# A minibinder against ribosomal-protein-alanine N-acetyltransferase

A phenylalanine stood out at the binding site on ribosomal-protein-alanine N-acetyltransferase from Rhodothalassium salexigens, its aromatic ring lying on a strand among alanines, glutamates and arginines. The starting design, a 76-residue minibinder, met this surface with helices 3 and 4 and the loop between them. All structures and binding effects here were computed rather than measured, and may be mistaken.

Target sequence: MTDGRPEPAAADRQPPTVRPVRATDAESLHAVHAQCFDPRSGEFWRRSDLVAALDQPTMTALVAETPAGVTMGYALARRAADQAEILSLGVAPDNRRSGCARHLLRQMVKRLKRQGVSHVFLEVRETNVAARALYEAAGFRVIGRRRAYYLSHDGTRTDGLTMMVNTSRDLFNGTA

Starting design: LRRQLEALIRKFGITEEQARPFREALERFYDSGDFSDEAAKDLIRQVPAIVLANGLSISFVFDFGPFLAEELRRQQ

The two are predicted to dock like this:
């Protein structure tokens, strides 16, 4: 008799644990970041810059983990008075269909709200269809556009969109 | 704070025309004589609209914020 375990997908469906970043997370967090962003892109953070950012008192940083403690994804945000900016949100490619990005985003905004933040901003490439869909589903709306802001590795430029959500909203509320 | 604003203007490549509303907002802040947390929130809340109207990165708001927080500590 082999084990009576359900299919592996059932174990992989458990919700990720989201927690604050610890100093010891920097390497694993950066490893996920490097899987998400081309080193030649403007969104890419060198590890040393990431470590320095994590040390800032206005930074809020979250990591999502599997039950085994493997880093699945992360979110970074910084605060100024009652405003905040999400600087980066990434999920390792193998974990993208698990709801991890939605959970990270929800937990980040919830934490920022507890810190007194009323409005959360982010900037995203116009061409990043998946990220835009995530943010729109959460209730972010476009409030500005920056023409030819992002340089792509092929030398073309794409517009950047500035999006915003009010922290009084229940994120992903009304999503079908 | 004025000195830090000028450094940000240089960092973000902001023209004199684009910089005027930032300088005006800062001067209104000082002219008010009110250095409470509420006054600082009011100043920060003005900056996103100025940034967006000029096509600047929203990151300007969050580079400016720590300088404002330091200024509030100096005033106390």
């Amino acid at each position: 008799m082999t084990d009576g375990r359900p299919e592996p997908a059932a174990a992989d469906r458990q919700p990720p644990t989201v927690r604050p970043v610890r100093a010891t997370d920097a390497e694993s967090l950066h490893a996920v970041h490097a899987q998400c962003f081309d080193p030649r892109s403007g969104e890419f953070w060198r590890r040393s810059d990431l470590v320095a950012a994590l040390d800032q008192p206005t930074m809020t940083a979250l990591v999502a983990e599997t039950p085994a403690g493997v880093t699945m994804g992360y979110a970074l945000a910084r605060r100024a008075a009652d405003q905040a900016e999400i600087l980066s949100l990434g999920v390792a490619p193998d974990n993208r269909r698990s709801g991890c990005a939605r959970h990270l985003l929800r937990q980040m905004v919830k934490r920022l709200k507890r810190q007194g933040v009323s409005h959360v901003f982010l900037e995203v490439r116009e061409t990043n269809v998946a990220a835009r869909a995530l943010y729109e589903a959460a209730g972010f709306r476009v409030i500005g556009r920056r023409r030819a802001y992002y340089l792509s590795h092929d030398g073309t430029r794409t517009d950047g969109l500035t999006m915003m959500v009010n922290t009084s909203r229940d994120l992903f509320n009304g999503t079908a | 704070l004025r000195r830090q604003l000028e450094a940000l203007i240089r960092k973000f490549g902001i023209t004199e025309e684009q910089a005027r509303p930032f300088r005006e907002a800062l001067e209104r802040f000082y002219d008010s004589g009110d250095f409470s947390d509420e006054a600082a929130k009011d100043l920060i809340r003005q900056v996103p609209a100025i940034v967006l109207a000029n096509g600047l990165s929203i990151s300007f708001v969050f580079d400016f914020g720590p300088f404002l927080a330091e200024e509030l500590r100096r005033q106390q």

Each mutant carried one binder substitution on the best design so far and was compared with that design. Substitutions were carried forward only where stated.

## Helix 4 and the target's strands

Due to F to M at position 62, the predicted interaction was severely undermined. The binder's F62, in helix 4, had lain against the target's R78, R79, A80, Q83, A84, E85 and F121. With methionine, no reliable binding arrangement emerged. A flexible chain probably could not replace a flat, rigid ring across so broad a patch.

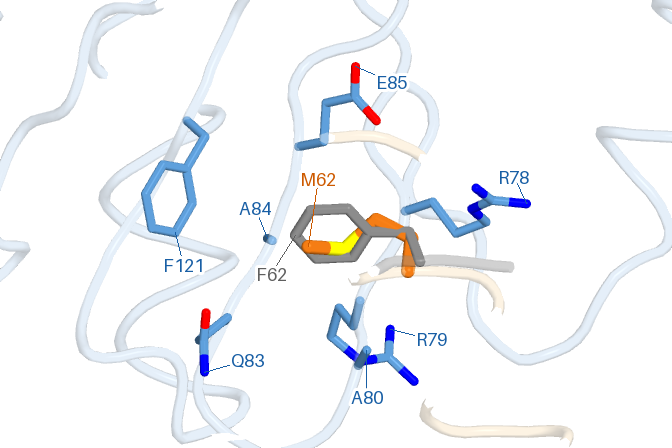
F to M at position 62, with the old side chain gray, the new one orange and target residues, including R78, E85 and F121, blue. In every panel, a dashed line is a polar contact in that particular model; the discussion ignores those that don't recur across predictions.

After G to V at position 65, the binder was predicted to hold the target more loosely than the best design so far. This helix 4 glycine had only grazed the target's A80. Valine packed against A80, but the binder's P48 lost contact with the target's F121, suggesting that the added bulk nudged the binder out of place.

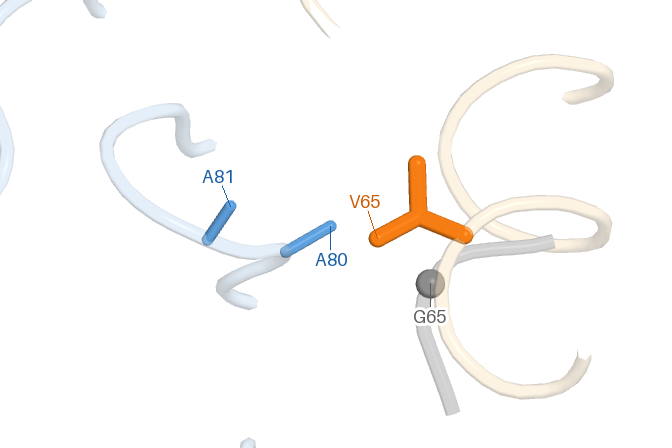
G to V at position 65, with target A80 and A81.

With S to H introduced at position 59, the computed affinity held steady. The serine, in helix 4, had made a backbone hydrogen bond to the target's R78 and a hydrogen bond to its E85. Histidine kept only the bond to E85, which was apparently enough.

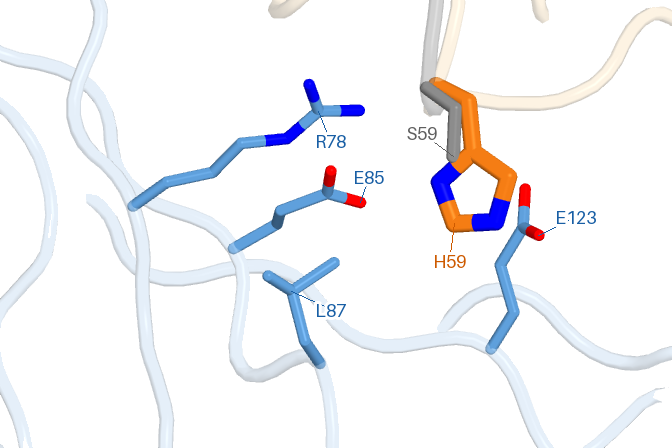
S to H at position 59, with target R78, E85, L87 and E123.

The binder with F to L at position 62 was a far weaker predicted hit than the best design so far. The ring's packing, from the target's R78 across to F121, gave way to a complex that could not be modelled with confidence. Leucine is hydrophobic too, so the size and flatness of phenylalanine seemed to matter.

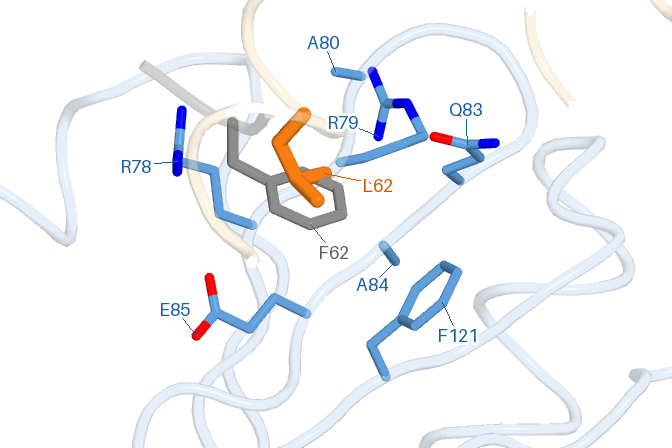
F to L at position 62, with target residues including R78, A80, E85 and F121.

Due to I to Q at position 58, the modelled interaction was badly weakened. In helix 4, isoleucine had packed against the target's E85, F121 and E123, with a backbone hydrogen bond to E123. The mutant had no dependable docked position. Glutamine has the same backbone groups, so the likely cause was a polar amide replacing nonpolar packing on the ring and the glutamate stems.

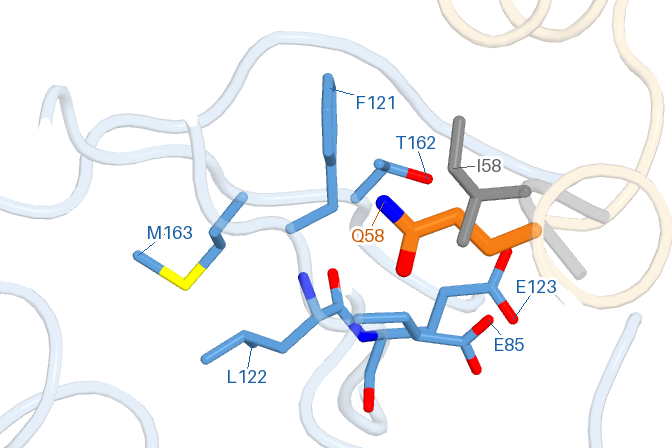
I to Q at position 58, laid onto the earlier design's pose, with target residues including E85, F121 and E123.

## Helices 3 and 4 beside the target's Q83 and A80

After P to Y at position 48, the binder was expected to grip less tightly than the best design so far. Proline, in helix 3, had rested on the target's F121, and tyrosine reached both F121 and Q83. The wider contact brought no benefit, perhaps because the large ring fitted awkwardly between the proteins.

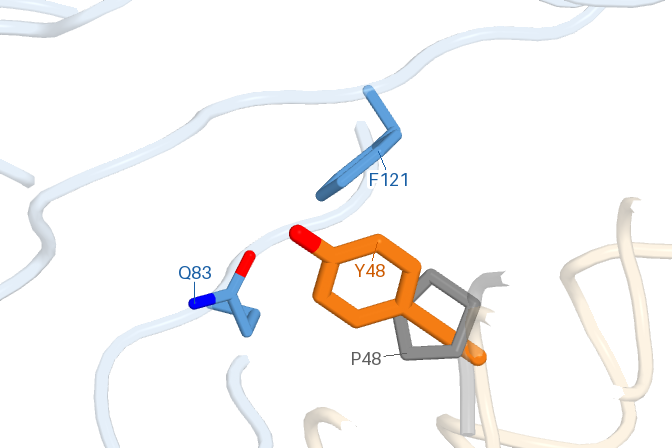
P to Y at position 48, with target Q83 and F121.

With G to L introduced at position 65, the predicted affinity fell sharply. Leucine pressed on the target's A80, which glycine had scarcely reached, and the binder's I44 gained a backbone hydrogen bond to the target's Q83. Despite these contacts, the penalty exceeded that of valine, consistent with a gap too narrow for a bulky side chain.

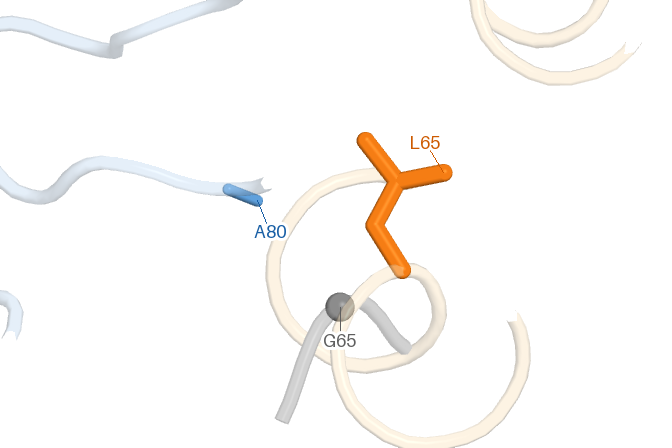
G to L at position 65, with target A80.

## Helix 4 away from the target

The binder with L to V at position 72 was a stronger predicted hit, and became the best design so far. Neither residue made lasting contact with the target from this spot late in helix 4, so the contacts did not explain the gain. V72 was carried forward.

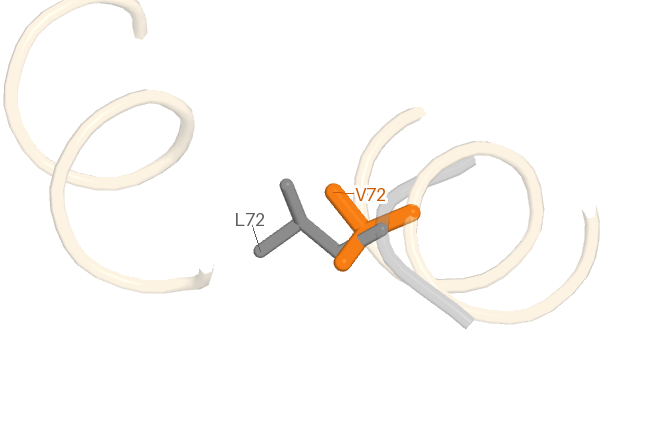
L to V at position 72, with no target residue near enough to draw.

Due to F to H at position 67, the computed interaction was essentially undisturbed. Neither ring engaged the target consistently from this helix 4 position. Elsewhere, the binder's K41 lost its packing on the target's A81, at no evident cost.

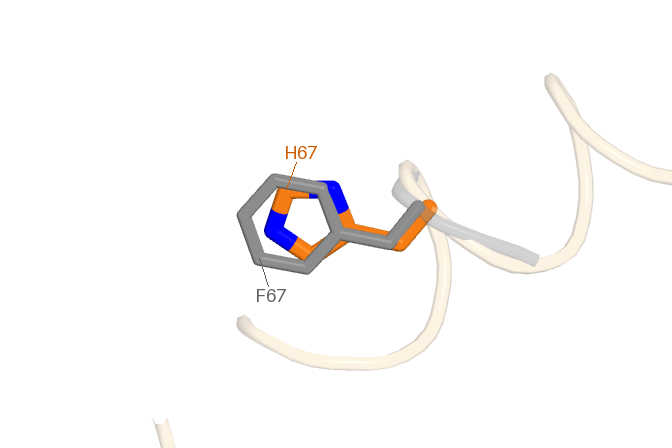
F to H at position 67, with no target residue within drawing range.

## Polar contacts with the target's D82 and E85

After R to H at position 45, the modelled hold on the target was looser than that of the best design so far. The helix 3 arginine had formed a salt bridge with the target's D82, whereas histidine hydrogen-bonded to D82 and packed against it. The binder's K41 took over the salt bridge but left the target's A81, and the binder's I44 left A80 and A81. A shorter, mostly neutral side chain seemed unable to preserve both the charge pairing and the packing around it.

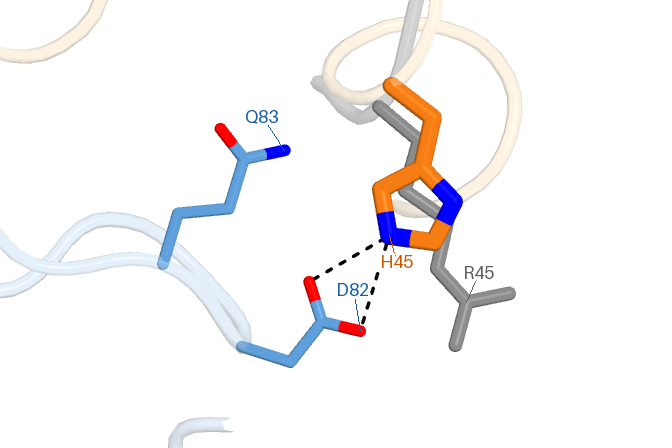
R to H at position 45, with target D82 and Q83.

With S to H introduced at position 59, now alongside V72, the predicted affinity again stayed level. Histidine once more kept the hydrogen bond to the target's E85 and gave up the backbone bond to R78. This time the binder's I58 also lost its packing on E85. Either polar side chain appeared able to serve the glutamate.

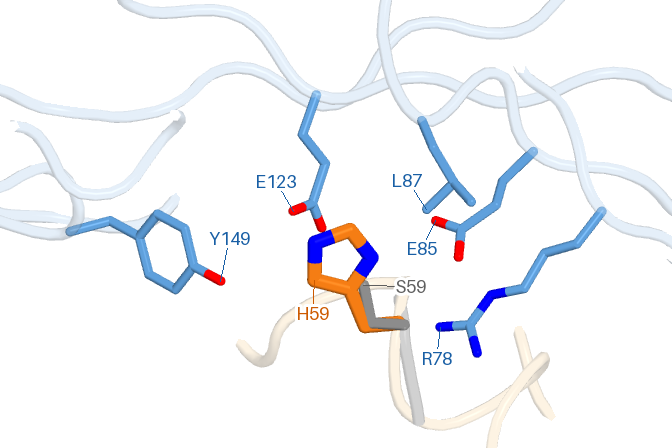
S to H at position 59, with target residues including R78, E85 and Y149.

## Packing around the target's Q83 and F121

The binder with F to E at position 62 was a much weaker predicted hit than the best design so far. In that design, the ring covered the target's R78, R79, A80, Q83, A84 and E85; with glutamate, no credible complex was found. A negative charge near the target's E85 may have added repulsion, but the uncharged replacements had fared badly too, pointing to loss of the ring as the shared cause.

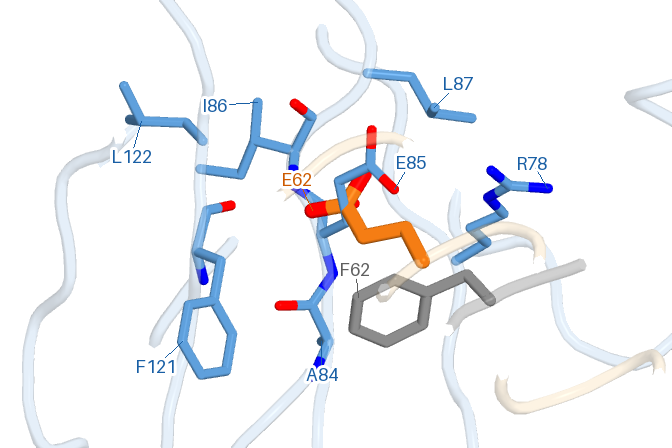
F to E at position 62, laid onto the earlier design's pose, with target residues including R78, A84, E85 and F121.

Due to V to L at position 61, the predicted interaction was neither reinforced nor undermined. From helix 4, valine had brushed the target's A80, and leucine brushed both A80 and Q83, while the binder's I44 lost its packing on A80. Such glancing contact probably left room for either nonpolar residue.

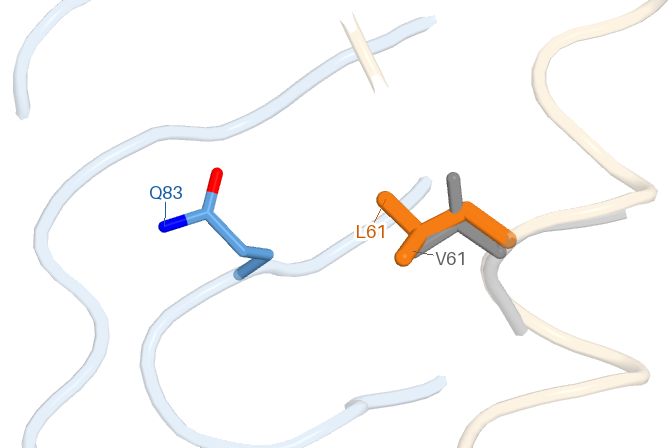
V to L at position 61, with target Q83.

After P to V at position 48, the binder was predicted to hold on far more tightly, and this mutant became the best design so far. Valine kept proline's contact with the target's F121 and added Q83. The binder's I44 also gained packing on Q83, while its L52 lost the target's T162. Tyrosine had reached the same residues as valine and done worse, so a compact nonpolar shape was the likely advantage. Removing proline may also have eased helix 3, though that had not sufficed with tyrosine. V48 was carried forward with V72.

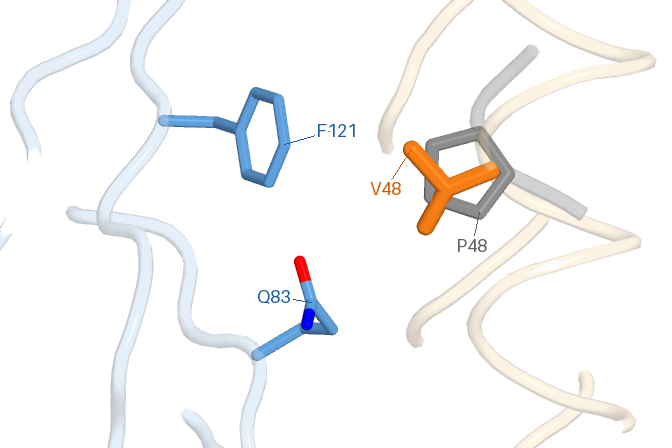
P to V at position 48, with target Q83 and F121.

## The connecting loop and the periphery

With L to V introduced at position 56, the computed affinity was little changed. Both side chains merely skimmed the target's R146 from the loop between helices 3 and 4. The binder's neighbouring G55 lost its backbone hydrogen bond to R146, which suggested that this bond was dispensable.

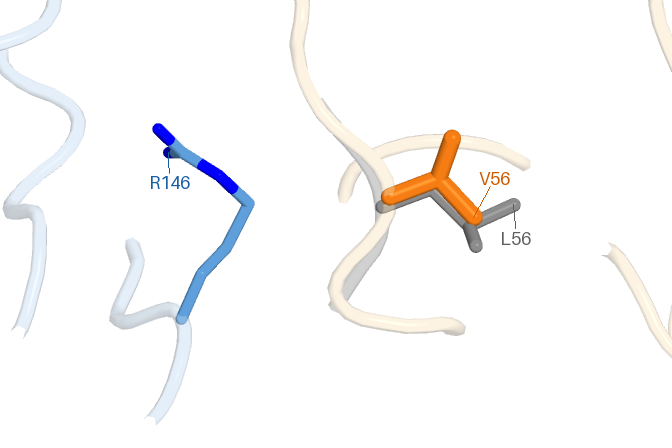
L to V at position 56, with target R146.

The binder with Y to L at position 30 was a predicted hit comparable to the best design so far. This helix 2 position had no persistent target contact before or after, so removing the ring presumably took nothing from the interface.

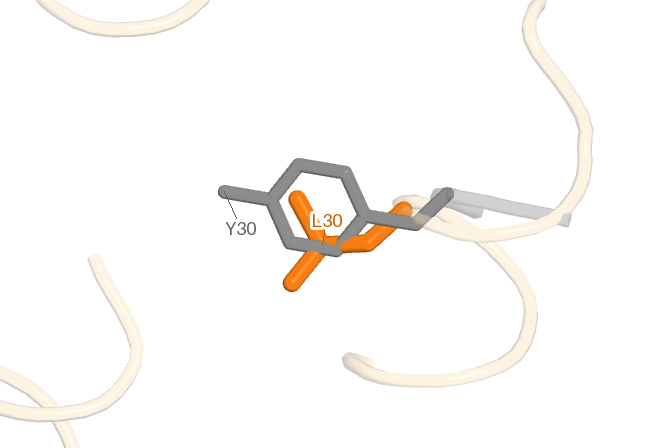
Y to L at position 30, with no target residue close enough to show.

Due to E to A at position 70, the modelled interaction was left much as it had been. Neither glutamate nor alanine made steady contact from this part of helix 4, and the lost charge had no regular partner on the target.

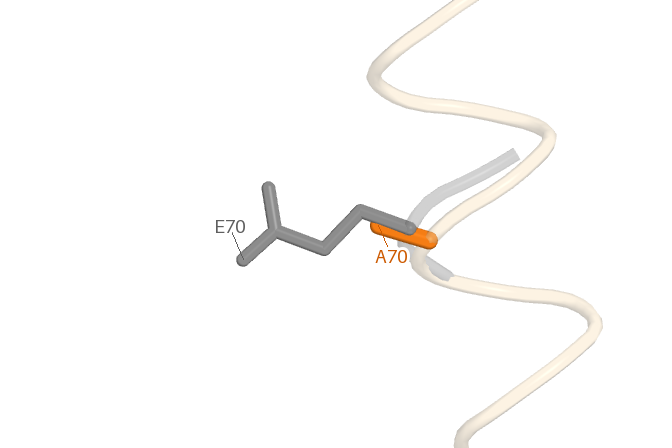
E to A at position 70, with no target residue near enough to appear.

## What this target wants from a binder

The best design overall combined L to V at position 72 with P to V at position 48. Its predicted binding was far better than that of the starting design, and its interface was modelled with confidence.

Final design: LRRQLEALIRKFGITEEQARPFREALERFYDSGDFSDEAAKDLIRQVVAIVLANGLSISFVFDFGPFLAEEVRRQQ

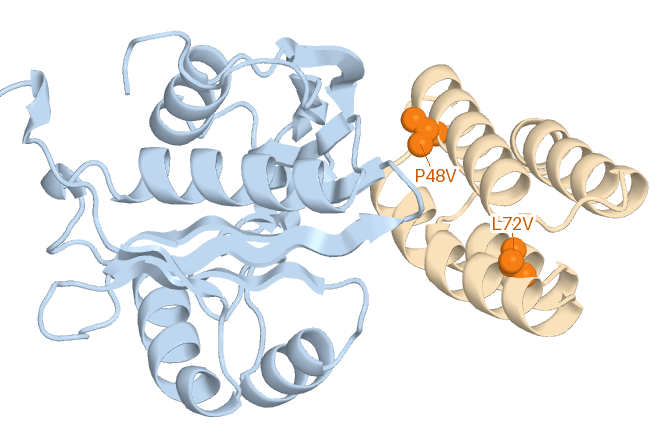
The whole final complex, with the target pale blue, the binder pale orange and the side chains that differ from the start as orange spheres.

The predictions favored a nonpolar core on the binder: an aromatic ring at position 62 over the target's R78 to A80 and Q83 to E85, isoleucine at 58 against E85, F121 and E123, and a compact valine at 48 against Q83 and F121. Around it, they favored arginine at 45 for the target's D82 and glycine at 65 beside A80, and accepted serine or histidine at 59 as a partner for E85. Valine at 72 helped for reasons the contacts did not reveal.

The modelled interface also included the binder's K41 and I44 around the target's A81, L52 on I143, G55 and S57 at R146, S57 hydrogen-bonded to E123, and D63 paired with R78, although none of these binder positions was varied. Positions 30, 56, 61, 67 and 70 tolerated the substitutions tried.

The predictions argued against replacing the ring at 62, a polar residue at 58, a large aromatic at 48, added bulk at 65 and loss of the arginine at 45. They favored side chains that fitted the available space over those that simply touched more of the target.